Interviewer: The target is spermidine N(1)-acetyltransferase from Bacillaceae: MINIDQKNRNAECIIDIGEKDYWGRGVGKEALKLLLDYAFLELNFHRVSLRVFSFNERAIQLYRKLGFKQEGVSRQALFQNGNWHDMIHMAILQQEYMLAQES

The starting binder is a nanobody: QVQLQESGGGLVQAGGSLRLSCAASGRSSSIILMGWYRQAPGKERELVATIFITGRQLYADSVRGRFTIARDNAKNTVYLQMNSLNPEDTAVYYCNAFGFDRGVIRFYMYWGQGTQVTVSS

Structure prediction before any mutation:
């Protein structure tokens, strides 16, 4: 039996919410470009998905610039500092990535 | 899963040098970057240097020209050469890696346990 995720050619990027330093000084942008190249060009995945908490506006802006699109929200998925926060689900498709490479 | 083992920390006088090592082991063969972060007492963890699988290197402004990151791909090991150390470089230094885990079809960020660097005046 093939793995359902391998059959569907899906990959998920898991990044902890405490990894804010990871995304500074252009490191996050370059790392995600290399991830997308590897996933779409070498491994032939159809889509890459991620989850990000709504308060992480810098990361969300980066993901949108790289072509990720919002797919949903897990409402009030995290309690922090007396507040409930949403988790935003985003994904990018292989075809979308390939088209974004054209200028 | 990937495990990271740091070594090379210690006590050094200002102006001195240290070389940190971080060896990656485990099943992940698709590491796309490795790097170093540091955390001083009472401060946030901050980026020091990163090296990508392409060979490109990035440095924090505070260490540019003094620190050099290098990678030995055959050993899955990254090094941080730290020259002209000053007391502001005192921190716990953490190795990290980002890569693809084929077993769970996911990209993960991995961290080492940290190694203490102390620079005396």
């Amino acid at each position: 039996m093939i793995n359902i995720d391998q059959k569907n050619r899906n990959a998920e990027c898991i990044i902890d919410i405490g990894e804010k330093d990871y995304w500074g000084r252009g490191v996050g942008k370059e790392a995600l470009k290399l991830l997308l190249d590897y996933a779409f060009l070498e491994l032939n995945f159809h889509r890459v998905s991620l989850r990000v908490f709504s308060f992480n506006e810098r990361a969300i802006q980066l993901y949108r610039k790289l072509g990720f699109k919002q797919e949903g929200v897990s409402r009030q998925a995290l309690f922090q500092n007396g507040n409930w926060h949403d988790m935003i689900h985003m994904a990018i498709l292989q075809q979308e990535y390939m088209l974004a490479q054209e200028s | 899963q990937v495990q990271l083992q740091e070594s090379g920390g210690g006590l050094v006088q200002a102006g001195g040098s240290l070389r940190l090592s971080c060896a990656a082991s485990g099943r992940s063969s698709s590491i796309i970057l490795m790097g170093w972060y540091r955390q001083a007492p009472g401060k946030e963890r901050e980026l020091v240097a990163t090296i990508f699988i392409t060979g490109r290197q990035l440095y924090a402004d505070s260490v540019r020209g003094r620190f050099t990151i290098a990678r030995d791909n055959a050993k899955n090991t990254v090094y941080l050469q730290m020259n002209s150390l000053n007391p502001e470089d005192t921190a716990v230094y953490y190795c990290n890696a980002f890569g693809f885990d084929r077993g769970v079809i996911r990209f993960y960020m991995y961290w080492g346990q940290g190694t203490q660097v102390t620079v005396s005046s």

How does it sit?

Designer: Its CDR3 pairs backbone to backbone with a target strand at E12 and I14, while binder F98, F100 and F107 cover a largely hydrophobic patch of target C13, L35, Y38, L43 and F45. CDR1 and CDR2 lie against a helix, and the framework reaches target Y22 and R25. Numbering is sequential along each chain. All structures and binding effects here are computed, not measured.

Interviewer: What does F98T do in CDR3?

Designer: It gives a predicted loss. In the parent sequence, meaning the best design so far, F98 rests against target C13 and L35. With threonine, the binder cannot be placed reliably, suggesting that a small polar residue covers this surface poorly.

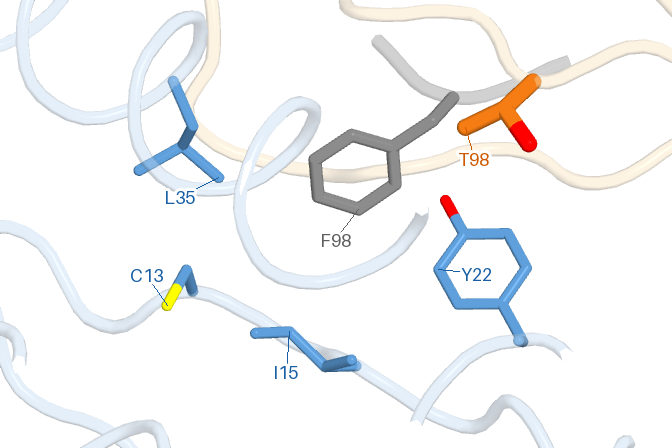
F98T beside target C13, I15, Y22 and L35, with the old side chain gray, the new one orange and target residues blue. Only one of the repeated predictions is pictured each time, with dashes for its possible hydrogen bonds; some don't hold up in repeat predictions, and the text doesn't count them.

Interviewer: And T50V+F100Y+R102L+F107Y, across CDR2 and CDR3?

Designer: That candidate underperforms in silico and has no dependable pose. Originally, T50 meets target V27, R102 grazes target L43, and both phenylalanines touch target Y38. Burying new hydroxyls may be costly, but no mutation can be singled out.

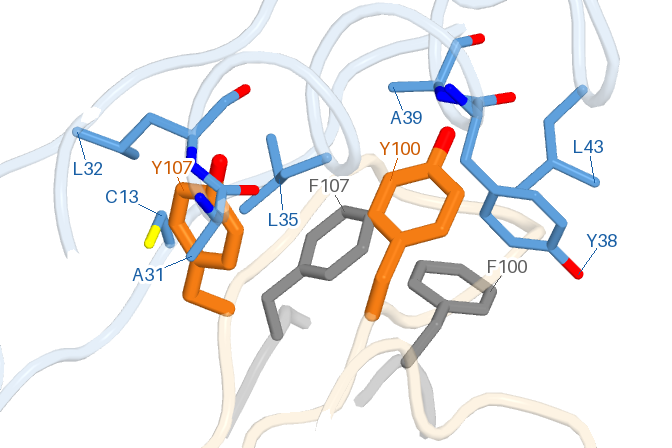
F107Y and F100Y overlaid on the parent's pose, near target C13, L35, Y38 and L43.

Interviewer: What about L33F+I105V?

Designer: The pair is predicted to bind more weakly. L33 in CDR1 contacts target A31, and I105 in CDR3 contacts target Q6 and F45. One side chain grows and the other shrinks, but the placement is too uncertain to say which matters.

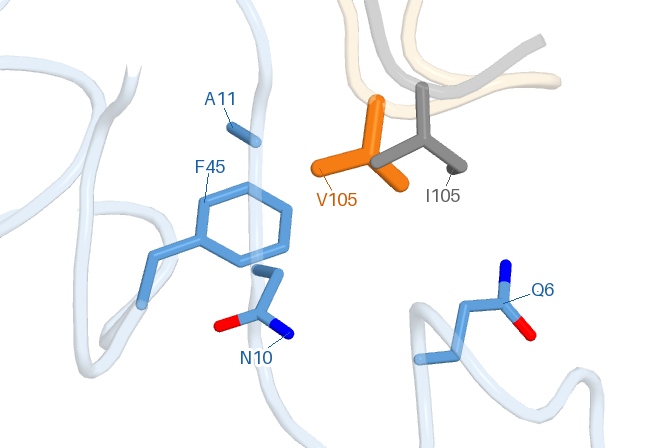
I105V overlaid on the parent's pose, near target Q6, N10, A11 and F45.

Interviewer: How does L33D fare?

Designer: It brings a large predicted loss, with no convincing pose. A carboxylate replaces the leucine against target A31, and it probably pays heavily for shedding water beside a nonpolar surface.

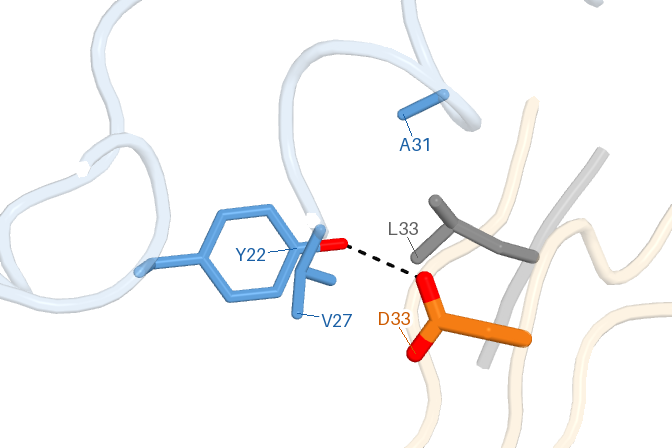
L33D with target Y22, V27 and A31.

Interviewer: And F100E?

Designer: It is predicted to diminish binding. The parent's ring nestles among target Y38, L43 and F45, none of which could balance a negative charge. That is a plausible cause, though the candidate's geometry is unresolved.

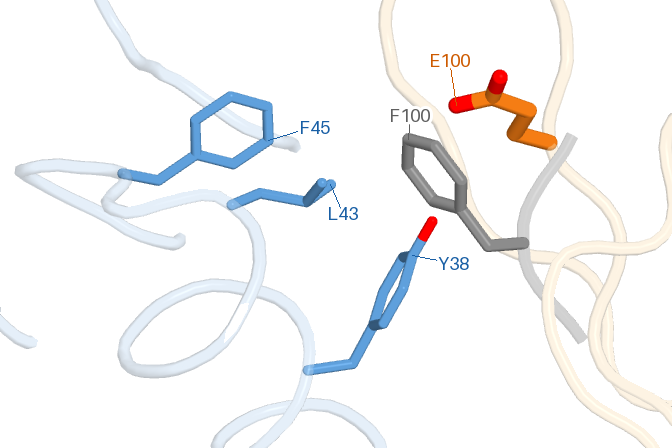
F100E with target Y38, L43 and F45.

Interviewer: What happens with S30R+F52M+R56S+F98Y, spanning all three CDRs?

Designer: Predicted binding is about the same, so the parent sequence stays. Position 30 loses its hydrogen bond to target Y38, and position 56 its salt bridge to target E30. The binder shifts, putting M52 against target L34 and Y38, and Y98 against target W23 and L35. Framework E44 gains a salt bridge to target R58, so gains may offset losses.

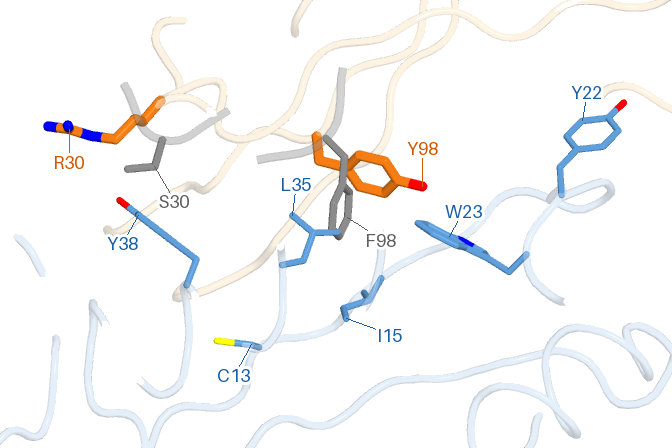
F98Y and S30R with target C13, W23, L35 and Y38.

Interviewer: What about I32L+L33M in CDR1?

Designer: This is a predicted gain, and it becomes the parent sequence. Binder residue 32 keeps its contacts with target L34 and L35, while residue 33 moves from target A31 to V27. Framework R45 and W111 also pick up target Y22. Flexible methionine may help the surfaces settle together, although the two mutations are not separated.

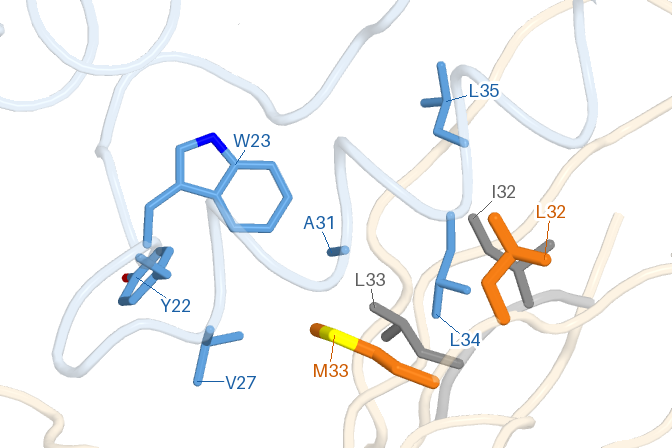
I32L and L33M with target Y22, V27, A31, L34 and L35.

Interviewer: What does F107D do?

Designer: It is predicted to bind far more weakly. In the current parent, the ring sits among target C13, L35, Y38 and A39, and the residue's backbone hydrogen-bonds to target I14 and D16. Aspartate leaves no reliable pose, probably because it brings charge into that hydrophobic pocket and is a poor strand former.

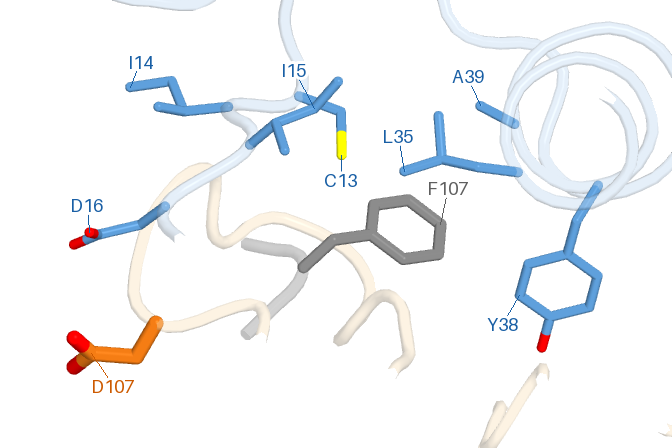
F107D overlaid on the parent's pose, near target C13, I14, D16, L35 and Y38.

Interviewer: And S30N+F100H?

Designer: That candidate is far inferior by the score, and its placement is uncertain. Asparagine could disturb the hydrogen bond from S30 to target Y38, while histidine offers a smaller, more polar ring to target L43 and F45. Either or both could be responsible.

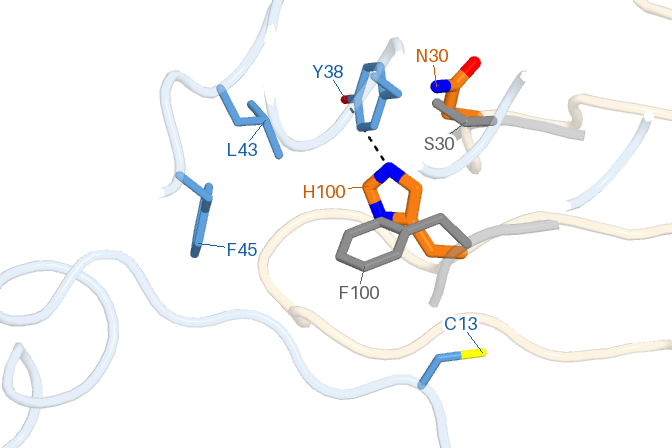
F100H and S30N with target C13, Y38, L43 and F45.

Interviewer: How about S29F+L32N+I53Y+L58F, in CDR1 and CDR2?

Designer: It underperforms badly in silico, without a trustworthy pose. In the parent, S29 has no stable partner, I53 skims target L34, and L58 lies on target G26 and V27. All three gain bulk, while binder L32 turns polar beside target L34 and L35. Crowding and lost hydrophobic contact are both possible.

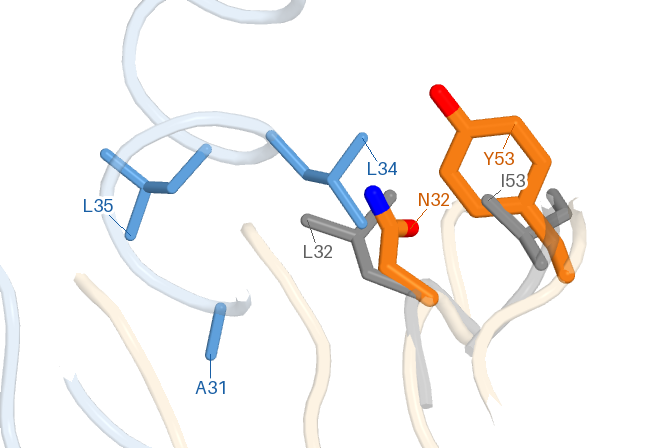
L32N and I53Y overlaid on the parent's pose, near target A31, L34 and L35.

Interviewer: What comes of F107I?

Designer: A large predicted loss. Isoleucine is still hydrophobic, but in this parent it may not fill the ring's space between target C13, L35, Y38 and A39. No clear pose emerges to check that.

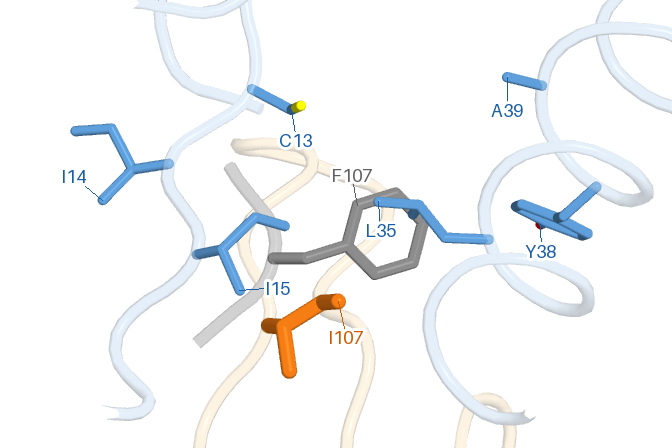
F107I with target C13, L35, Y38 and A39.

Interviewer: And F98W?

Designer: It is predicted to bind more tightly and is carried forward. Tryptophan keeps target I15, W23 and L35 as neighbours while giving up I17 and A31. Binder M33 moves from target V27 onto L34 and L35, and binder R56 leans against target E30. Since threonine loses here and tyrosine appears in a neutral combination, I infer that this hydrophobic surface suits a large aromatic.

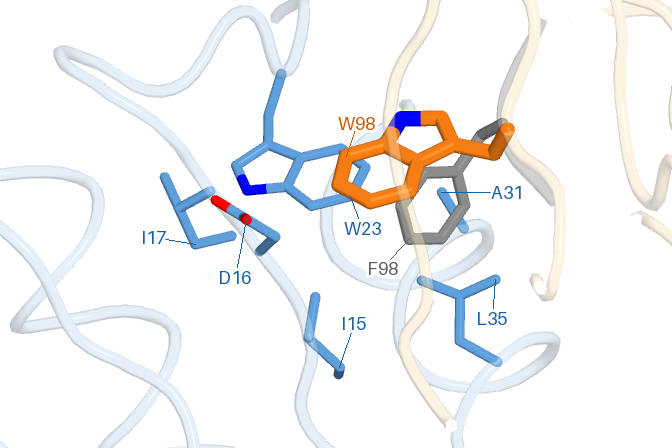
F98W with target I15, I17, W23, A31 and L35.

Interviewer: What about I105M+Y108A in CDR3?

Designer: Together they are predicted to diminish binding sharply. The backbone hydrogen bond at position 105 moves from target I14 to E12, and alanine loses the tyrosine's contact with target D16. The pose shifts, and binder M33 leaves target A31, L34 and L35. The strand pairing seems to slip, perhaps because the tyrosine helps hold it in register.

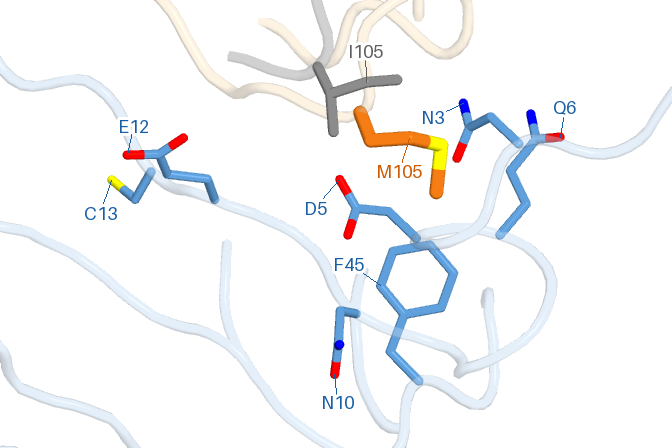
I105M with target Q6, E12, C13 and F45.

Interviewer: How does T54S in CDR2 fare?

Designer: It is level by the score, and the parent sequence is kept. Threonine only brushes target L34, and serine makes no lasting contact. Binder M33 loses target L35, but the missing methyl appears to matter little.

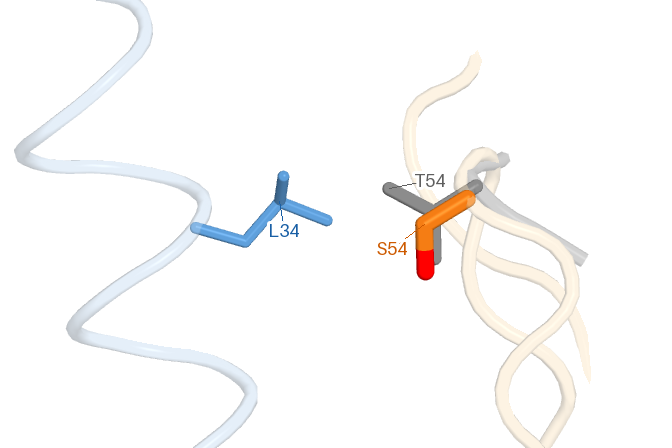
T54S with target L34.

Interviewer: And L32I+F52L+I105M+F107I?

Designer: This candidate outperforms in silico and becomes the parent sequence. M105 and I107 preserve the backbone pairing with target I14 and D16. M105 trades target C13 for I4 while keeping F45, and I107 retains target C13, I15 and L35 but releases Y38 and A39. Binder I32 stays on target L35 and Y38, and L52 leaves target E30 and A31 to lie on L34 and Y38. As the pose shifts, binder E44 forms a salt bridge with target R58, while binder S30 and Y37 lose their hydrogen bonds.

F107I alone and I105M with Y108A are both large predicted losses, so context evidently matters. The smaller side chains at 52 and 107 may permit a different fit, but no single mutation earns the credit.

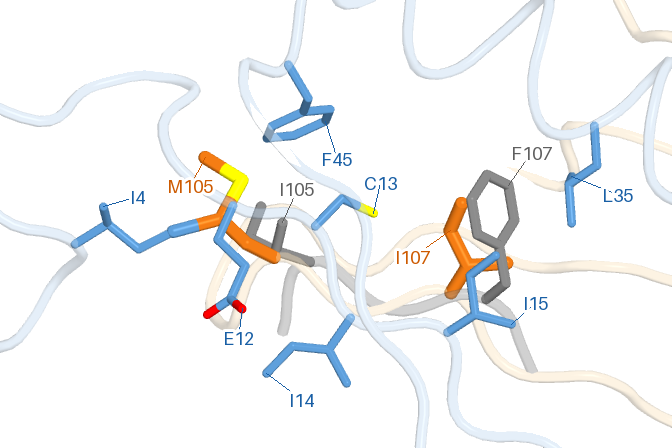
F107I and I105M with target I4, C13, I14, I15, L35 and F45.

Interviewer: What does F100M do?

Designer: Predicted binding is essentially unchanged, so F100 stays. Methionine keeps target L43 and F45 but loses C13, and framework R45 comes against the like-charged target R25. Compared with glutamate in an earlier parent, this suggests that hydrophobicity matters more here than a ring.

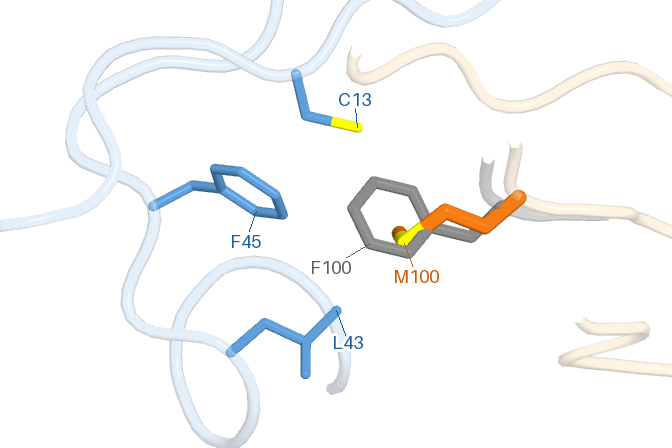
F100M with target C13, L43 and F45.

Interviewer: And L52W?

Designer: It produces a large predicted loss and is not kept. Leucine touches target L34 and Y38, whereas tryptophan spreads over A31, L34 and L35. Binder I32 loses target L35, and M33 loses both target L34 and L35. The bulky ring apparently displaces its own CDR1 neighbours from the helix.

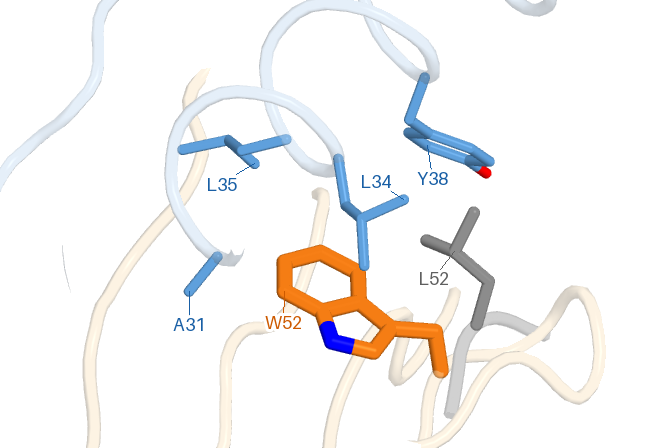
L52W with target A31, L34, L35 and Y38.

Interviewer: Which design comes out best overall?

Designer: The one carrying L33M+F52L+F98W+I105M+F107I, with position 32 back at isoleucine: QVQLQESGGGLVQAGGSLRLSCAASGRSSSIIMMGWYRQAPGKERELVATILITGRQLYADSVRGRFTIARDNAKNTVYLQMNSLNPEDTAVYYCNAWGFDRGVMRIYMYWGQGTQVTVSS

It is far superior to the start by the score, and its predicted interface is moderately confident.

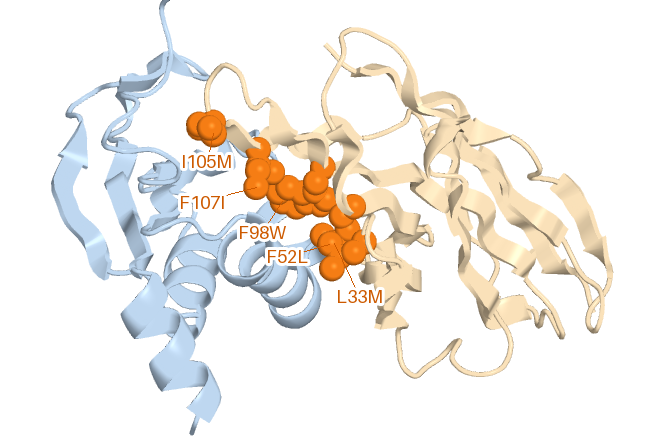
The whole final complex, with the target pale blue, the binder pale orange and side chains that differ from the start as orange spheres.

Interviewer: What does this target want from a binder?

Designer: The predictions favor a CDR3 whose backbone pairs with target I14 and D16 and whose side chains cover the adjoining hydrophobic patch. That means tryptophan at 98 against target I17, L32 and L35, phenylalanine or methionine at 100 against target L43 and F45, and nonpolar residues at 105 and 107, shaped to suit their neighbours. Binder Y108, on target D16, seems worth keeping.

Along target L34, L35 and Y38, they favor medium-sized hydrophobic residues at binder positions 32, 33 and 52. Charge fits around the edges, where binder E44, R56 and R106 meet target R58, D37 and D16, respectively.

They disfavor acidic residues at 33, 100 and 107, a small polar residue at 98, tryptophan at 52, and combinations that pull the strand pairing back toward target E12.